The site on eukaryotic holocytochrome c-type synthase posed a problem of mixed chemistry. A helical stretch of exposed methionine, isoleucine and tryptophan lay beside a polar surface crowded with arginines, carboxylates and tyrosines, and a single small binder had to face both. All structures and effects on binding described here came from computation, not experiment.

Target sequence: MEGINPANMMPDEAKQKPHPEQPFKLSTDREESTIPKADGSGNWMYPSEQMFWNAMIRKGWNWKDHVEGKDPQYAGKKGEDSKFHGKDMSEIIKIHNANNENAWKEVLKWERALHGKECPPGPKLKKFSGDAQNFSPRARIRSWLGYELPFDRHDWIIDRCGIDVHYVIDYYEGELDSKTGQFALLDVRPAMDHPRNIWDRMRVAWLRWTS

Starting binder sequence: MKTIEEKLKEIDKKLKEIDALEIILDMIFFAMFIIFLIAVLRNKKSGGGSSSEKSKLMEAMFEFFKADDEIDQELRFQKRILKFKRRRLKRELQ

Predicted complex (target, then binder):
Amino acid sequence: MEGINPANMMPDEAKQKPHPEQPFKLSTDREESTIPKADGSGNWMYPSEQMFWNAMIRKGWNWKDHVEGKDPQYAGKKGEDSKFHGKDMSEIIKIHNANNENAWKEVLKWERALHGKECPPGPKLKKFSGDAQNFSPRARIRSWLGYELPFDRHDWIIDRCGIDVHYVIDYYEGELDSKTGQFALLDVRPAMDHPRNIWDRMRVAWLRWTS
Amino acid sequence: MKTIEEKLKEIDKKLKEIDALEIILDMIFFAMFIIFLIAVLRNKKSGGGSSSEKSKLMEAMFEFFKADDEIDQELRFQKRILKFKRRRLKRELQ
């Protein structure tokens, strides 16, 4: 039962089941990532359009407002441009997958720079979760001081040749970067919850200082 | 109305200010790392450090470094926004 979150607790076919009032057909095809699983069973699979749609509805997304053009995101647009289409889901999935690939590339940069000799095959992803709705009191204080909150935060546990390492990935709202395919700006770093990670942060700070 | 060149100078000034803040935070980070390391080593060597005292020290250490990370993260984010704006303004001069 690895990767237990609300979307992963359902059977795969149930996650692919269209909502009874769903306005359009969504792909059930899943794309394979480049991110290796820690258990050696291959690479992680990205969600299909249907899986992603179902997960957003479970999180309380009001899809009827978006399909009918009532969403403030579409305010000021007219006609078909004021509405969420099934084609928009394909674009969201492409952005989601690109962001995760780029986050993995950033993890690999940290791991190669600091731990390449310790783990020559490289790290693998053991588990992950998103918690976009859990803002701490610190995040609220930062908002009062005029700082921008992250759009989304993921916690990844990677396997560094037998050692579990916690990484934090923050996503900030940005513009689509055609070179990387990112919609969001990324900030990837080891979590400050283990002495090894604090040491890694010190080593990178020292390198930044001396360069 | 400010010119594009004036906007670029303001961005460069803000980037320099953030760079200076990052140096100050790095100095604090290094100092606090050394302080916590010494405290851990003294607790271990004395043998009198209880499990509760060691847990409280480690918790304080992690809370401090988490706070430092949040500030550092915000500075890195602001730098990326400013660099993006700078790149866009330079394209407008073309």
């Amino acid at each position: 039962m690895e990767g237990i979150n609300p979307a992963n607790m359902m059977p795969d076919e149930a996650k692919q089941k269209p909502h009874p009032e769903q306005p359009f057909k969504l792909s059930t095809d899943r794309e394979e990532s480049t991110i290796p699983k820690a258990d050696g069973s291959g690479n992680w699979m990205y969600p299909s359009e249907q899986m992603f749609w179902n997960a957003m509805i479970r999180k309380g997304w009001n899809w009827k407002d978006h399909v009918e053009g009532k969403d403030p995101q579409y305010a000021g647009k007219k006609g078909e441009d004021s509405k969420f289409h099934g084609k928009d889901m394909s674009e969201i999935i492409k952005i989601h997958n690109a962001n995760n690939e780029n986050a993995w590339k950033e993890v690999l940069k940290w791991e190669r720079a600091l731990h390449g000799k310790e783990c020559p095959p490289g790290p693998k992803l053991k588990k992950f979760s998103g918690d976009a709705q859990n803002f701490s009191p610190r995040a609220r204080i930062r908002s009062w001081l005029g700082y921008e909150l992250p759009f989304d935060r993921h916690d990844w546990i990677i396997d560094r040749c037998g050692i579990d390492v916690h990484y934090v990935i923050d996503y900030y709202e940005g513009e689509l970067d055609s070179k990387t395919g990112q919609f969001a700006l990324l900030d990837v770093r080891p979590a400050m919850d283990h002495p090894r990670n604090i040491w890694d942060r010190m080593r990178v700070a020292w390198l930044r200082w001396t360069s | 109305m400010k010119t594009i060149e004036e906007k670029l100078k303001e961005i460069d000034k803000k980037l320099k200010e953030i760079d200076a803040l990052e140096i100050i935070l790095d100095m604090i980070f290094f100092a606090m790392f050394i302080i916590f390391l010494i405290a851990v080593l003294r607790n271990k060597k004395s043998g009198g450090g209880s499990s509760s005292e060691k847990s409280k020290l480690m918790e304080a250490m992690f809370e401090f470094f988490k706070a430092d990370d949040e500030i550092d993260q915000e500075l890195r984010f602001q730098k990326r926004i400013l660099k993006f704006k700078r790149r866009r303004l330079k394209r407008e001069l073309q």

The binder was a 94-residue minibinder. Its first helix lay along the target's nonpolar stretch from I198 to W209, while its second ran from target M192 across the polar surface. Each variant was made from the incumbent, the best design so far, and compared with it.

The first variant, M27D, replaced a first-helix methionine that rested against target W209. The edit was predicted to impair binding and was discarded. No reliable bound arrangement emerged, so the aspartate's contacts were unknown. Plausibly, a short, charged side chain that is costly to strip of water made a poor partner for the indole ring.

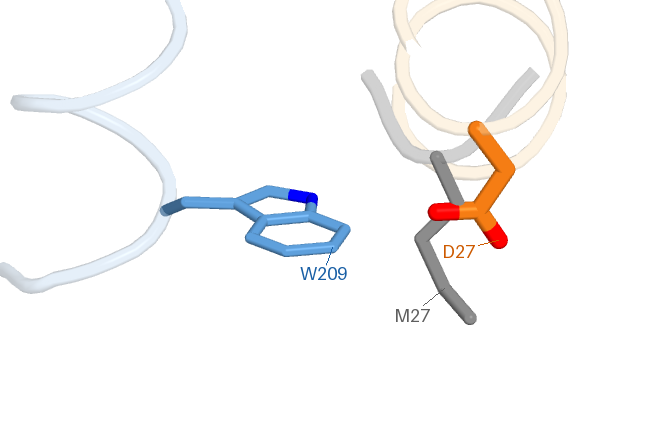
M27D beside target W209, with the old side chain gray, the new one orange and target residues blue. The close-ups each come from a single predicted structure, whose polar contacts are dashed; the text counts only contacts that most of the models share.

I81K changed a second-helix isoleucine that only grazed target L185. This variant outperformed the starting design in silico and became the incumbent. The lysine also just brushed L185, so its own contacts did not explain the gain. Nearby, binder R80 gained a salt bridge to target D187 and binder F84 met target D177, while binder Q73 lost its hydrogen bond to target D170. The benefit may have come from a small resettling of the helix.

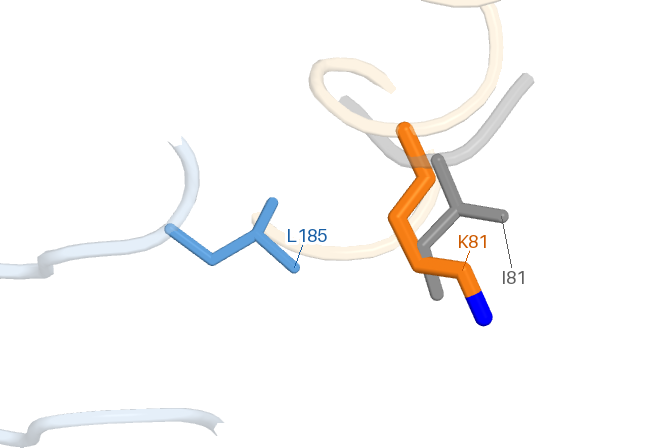
I81K and target L185.

F30Y+F62M altered a phenylalanine on each helix: F30 touched target M202, and F62 lay against target D193, H194, P195 and I198. Predicted binding was far weaker, and the pair was dropped. The variant could not be placed on the target with confidence. Losing the broad ring at position 62 was a possible cause, but this variant could not separate the two edits.

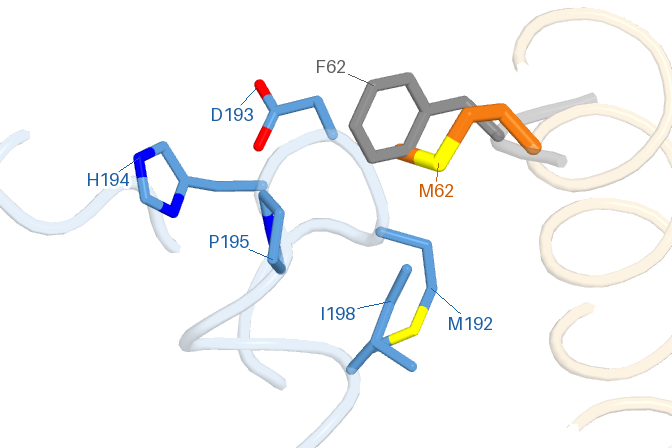
F62M with target M192, D193, H194, P195 and I198.

In F65W+K66R, both original second-helix residues touched target M192, and F65 also reached I198. The pair underperformed the incumbent in silico. Both new residues kept those partners, and the arginine added a hydrogen bond to the M192 backbone. Elsewhere the packing shifted, with some gains but with binder F33 parting from target W199. The added bulk may have disturbed the seating of the helices, although the contacts gave no clear explanation.

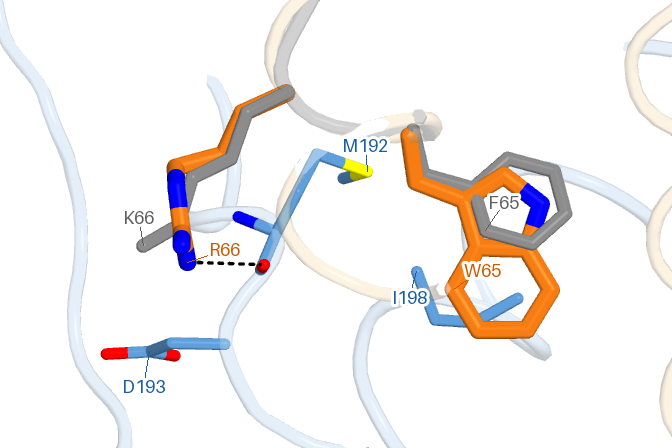
F65W+K66R with target M192, D193 and I198.

F30L exchanged the first-helix ring that met target M202 for a branched aliphatic group. Binding was predicted to weaken, so phenylalanine stayed. The leucine touched both M202 and W209 of the target, and binder F77 and K81 picked up target E148. However, binder E70 lost its packing with target R138 and its salt bridge to R153, and binder F84 left target D177. A flat ring perhaps positioned the binder in a way that hydrophobicity alone could not.

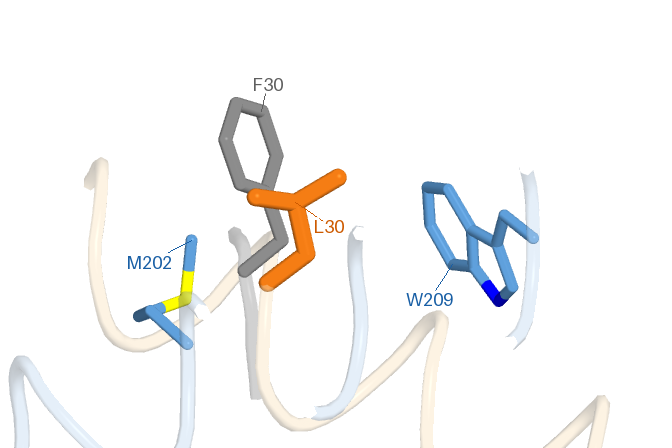
F30L with target M202 and W209.

E74A+F77I trimmed two second-helix residues: E74, which formed a salt bridge with target R142, and F77, which lay on target Y172 and L185. Together the edits were predicted to improve binding, and both were carried forward. A74 now touched target Y147, and I77 retained Y172. Binder Q73 gained hydrogen bonds to target D170 and R189, although salt bridges from binder E70 to target R138 and from binder R80 to target D187 disappeared. Smaller side chains may have let the helix sit closer to the tyrosines, but neither edit could be credited alone.

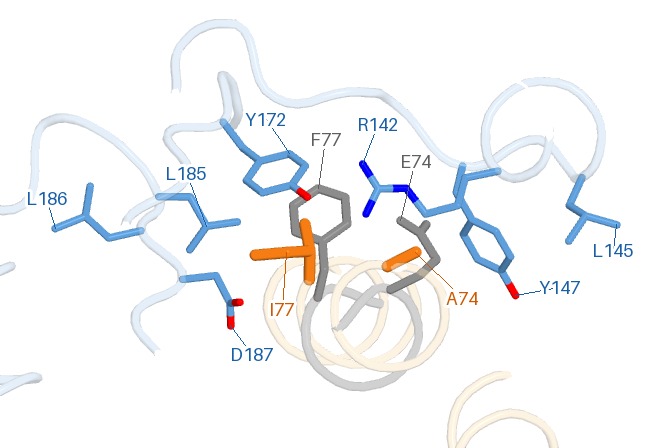
E74A+F77I among target R142, L145, Y147, Y172, L185 and D187.

F65E put a carboxylate where a second-helix ring had covered target M192 and I198. The variant underperformed in silico and was set aside. Glutamate reached the same residues, while binder D69 stopped packing against target R189. The likely cost was a charge held against nonpolar side chains that offered it no compensation: the neighbors were unchanged, but the chemistry was not.

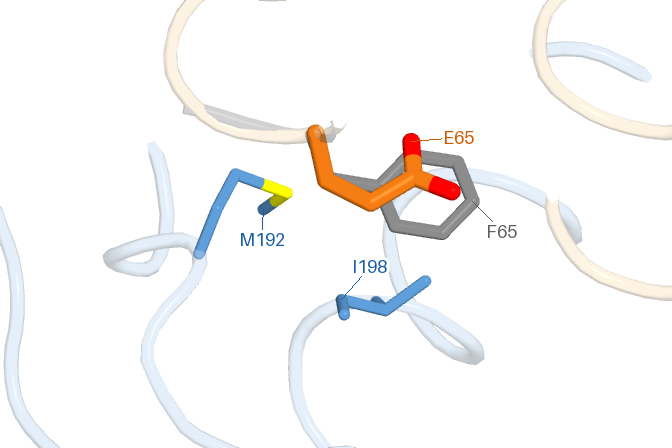
F65E with target M192 and I198.

F29Q+Q78M changed a first-helix ring in contact with target I198, R201 and M202, along with a second-helix glutamine beside target Y147. Predicted binding was about the same, and the incumbent stood. Q29 only skimmed target M202 and A205, while M78 stayed on Y147. Either F29 contributed less than its contacts suggested, or the methionine offset its loss.

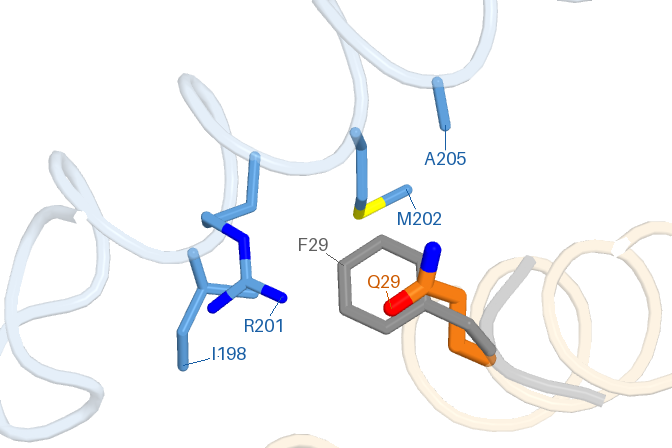
F29Q with target I198, R201, M202 and A205.

D68Q+Q73S fell on the polar part of the second helix. D68 had paired with target R201, and Q73 had hydrogen-bonded to target D170, Y172 and R189 while pressing against D187. Predicted binding was stronger, making this the new incumbent. Q68 had no persistent partner, and S73 hydrogen-bonded to target Y172 and D187. Binder D72 also lost its salt bridge to target R201. A compact hydroxyl may have suited the crowded polar surface better than a long amide, though the share of each edit was unknown.

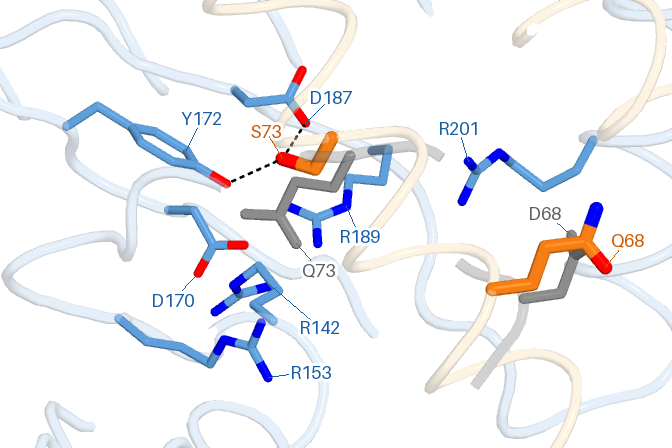
D68Q+Q73S among target D170, Y172, D187, R189 and R201.

F30Y was then made alone, at a ring that by now touched target M202, A205, W206 and W209. It left predicted binding essentially unchanged and was not adopted. The tyrosine lay against M202 and A205 and hydrogen-bonded to the backbone of M202 and W206, perhaps just repaying the cost of burying its hydroxyl. This tolerance cast suspicion on F62M in the earlier pair, although the incumbent had changed in between.

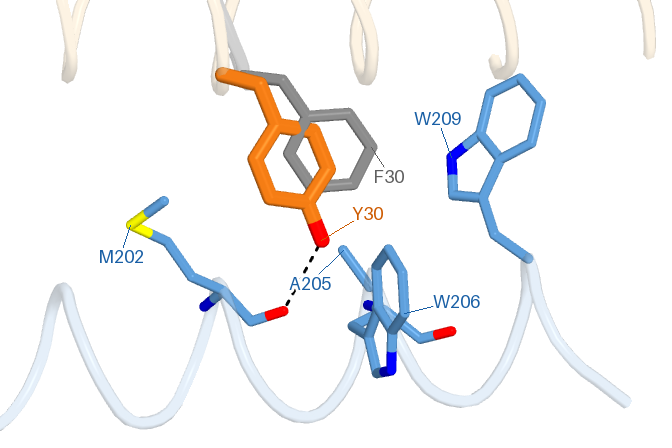
F30Y with target M202, A205, W206 and W209.

D26P+K66R involved both helices. D26 formed a salt bridge with target R208 and both packed against and hydrogen-bonded to W209, while K66 lay along target M192 and D193. The pair was predicted to impair binding severely and was rejected. P26 made no lasting contact, R66 scarcely reached M192, and binder M27 and F30 lost packing around target A205, W206 and W209. Proline lacks both the carboxylate and the backbone NH that a helix uses, so it was the likelier culprit, but K66R had not been tested alone.

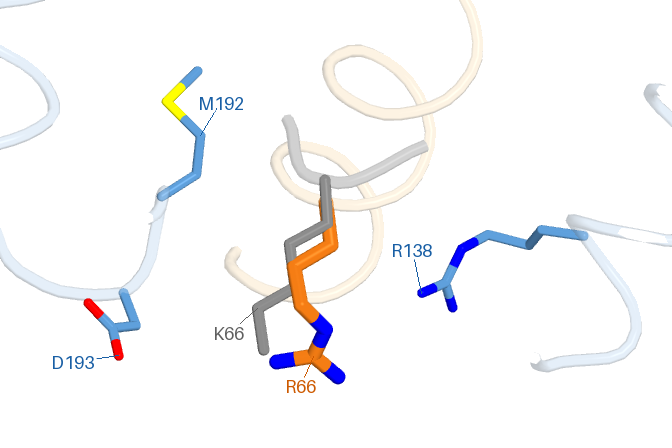
K66R with target R138, M192 and D193.

F36M changed a first-helix residue with no stable hold on the target. The variant roughly matched the incumbent in silico and was not kept. The methionine lightly brushed target I198, and binder F84 met target E175. Position 36 seemed too peripheral for this exchange to matter.

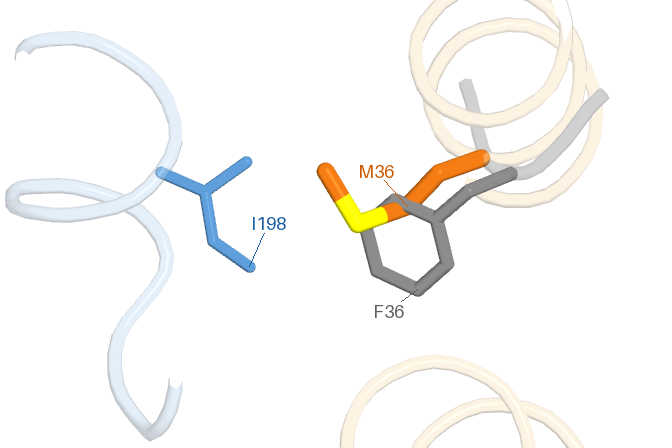
F36M and target I198.

E70D shortened a second-helix acid that formed salt bridges with target R138, R142 and R153. Little change in binding was predicted, and glutamate remained. The aspartate kept R138 and R153, traded R142 for R189 and came near the like charge of target D170. The arginine cluster apparently offered partners to an acid of either length.

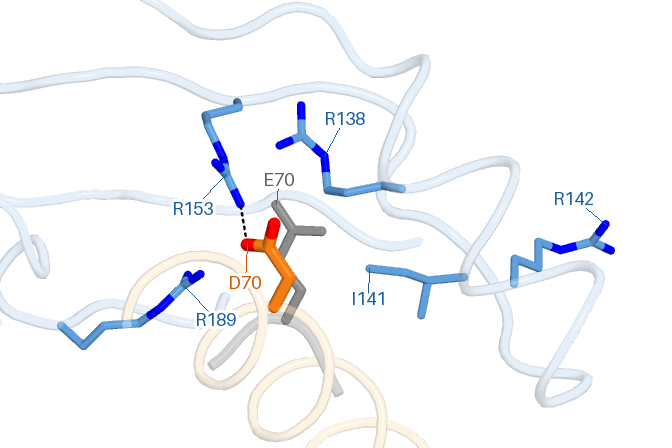
E70D among target R138, I141, R142, R153 and R189.

F30W+K66L enlarged the ring facing target M202, A205, W206 and W209 and removed the charge beside target M192 and D193. The variant underperformed in silico and went no further. W30 held only M202 and W206, while L66 touched target R138 and M192. The second helix gained contacts around target I141 and R142, but binder I23 and F33 came away from target W209 and W199, respectively. The larger indole may have wedged the first helix outward, though the leucine could also have contributed.

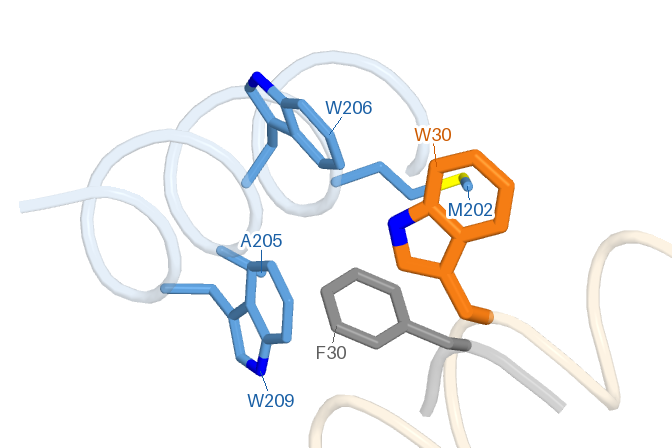
F30W with target M202, A205, W206 and W209.

K44A removed a first-helix lysine that had no regular contact with the target. Predicted binding hardly moved, and the incumbent was retained. The alanine likewise found no partner, as expected for a position away from the interface.

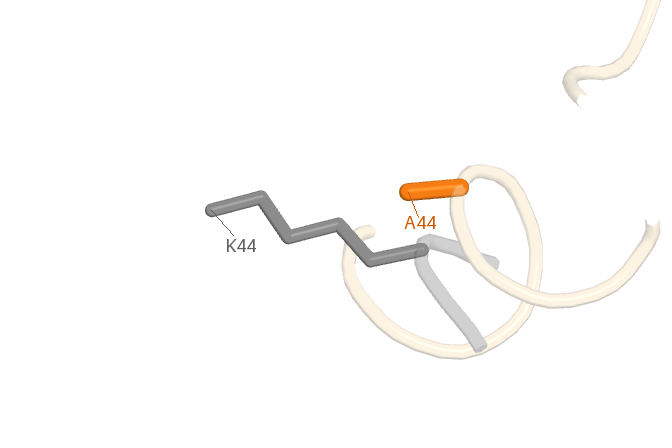
K44A, with no target residue close enough to be drawn.

The best design overall carried D68Q+Q73S+E74A+F77I+I81K, all on the second helix. Its predicted binding was far stronger than that of the start, and its interface was modelled with confidence.

Final binder sequence: MKTIEEKLKEIDKKLKEIDALEIILDMIFFAMFIIFLIAVLRNKKSGGGSSSEKSKLMEAMFEFFKAQDEIDSALRIQKRKLKFKRRRLKRELQ

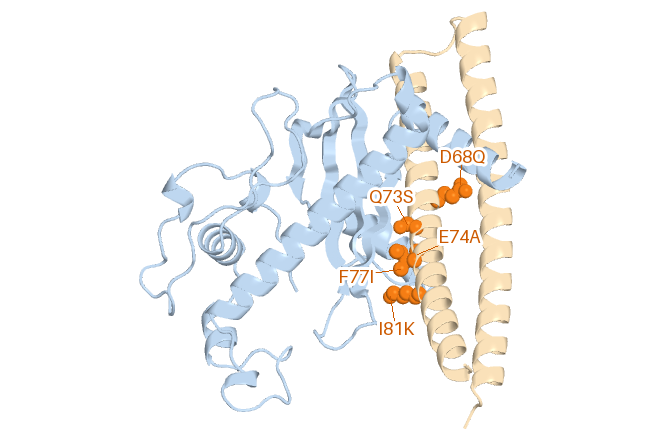
The final complex, with the target pale blue, the binder pale orange and side chains that differ from the start as orange spheres.

Against the target's stretch from M192 to W209, the predictions favored a nonpolar binder face: methionine at 27, a phenylalanine or tyrosine ring at 30, and phenylalanine at 65 and probably 62, supported in the model by the untested I23 and F33. At its edge, binder D26 paired with target R208 and W209. The predictions disfavored acids at 27 or 65 and leucine at 30. Paired edits also cautioned, less directly, against tryptophan at 30 or 65, proline at 26 and replacing K66.

On the polar surface, the favored design presented binder D69 to target R189 and R201, and an acid at 70, where either length served, to the arginines around target R138. The predictions favored compact residues near target Y147, Y172 and D187, namely serine at 73, alanine at 74 and isoleucine at 77, along with a neutral residue at 68, although all of these arrived in pairs. They also favored lysine at 81, which in the final model reached target E148 and the backbone of E173. On this surface, close fit appeared to count for more than keeping every salt bridge.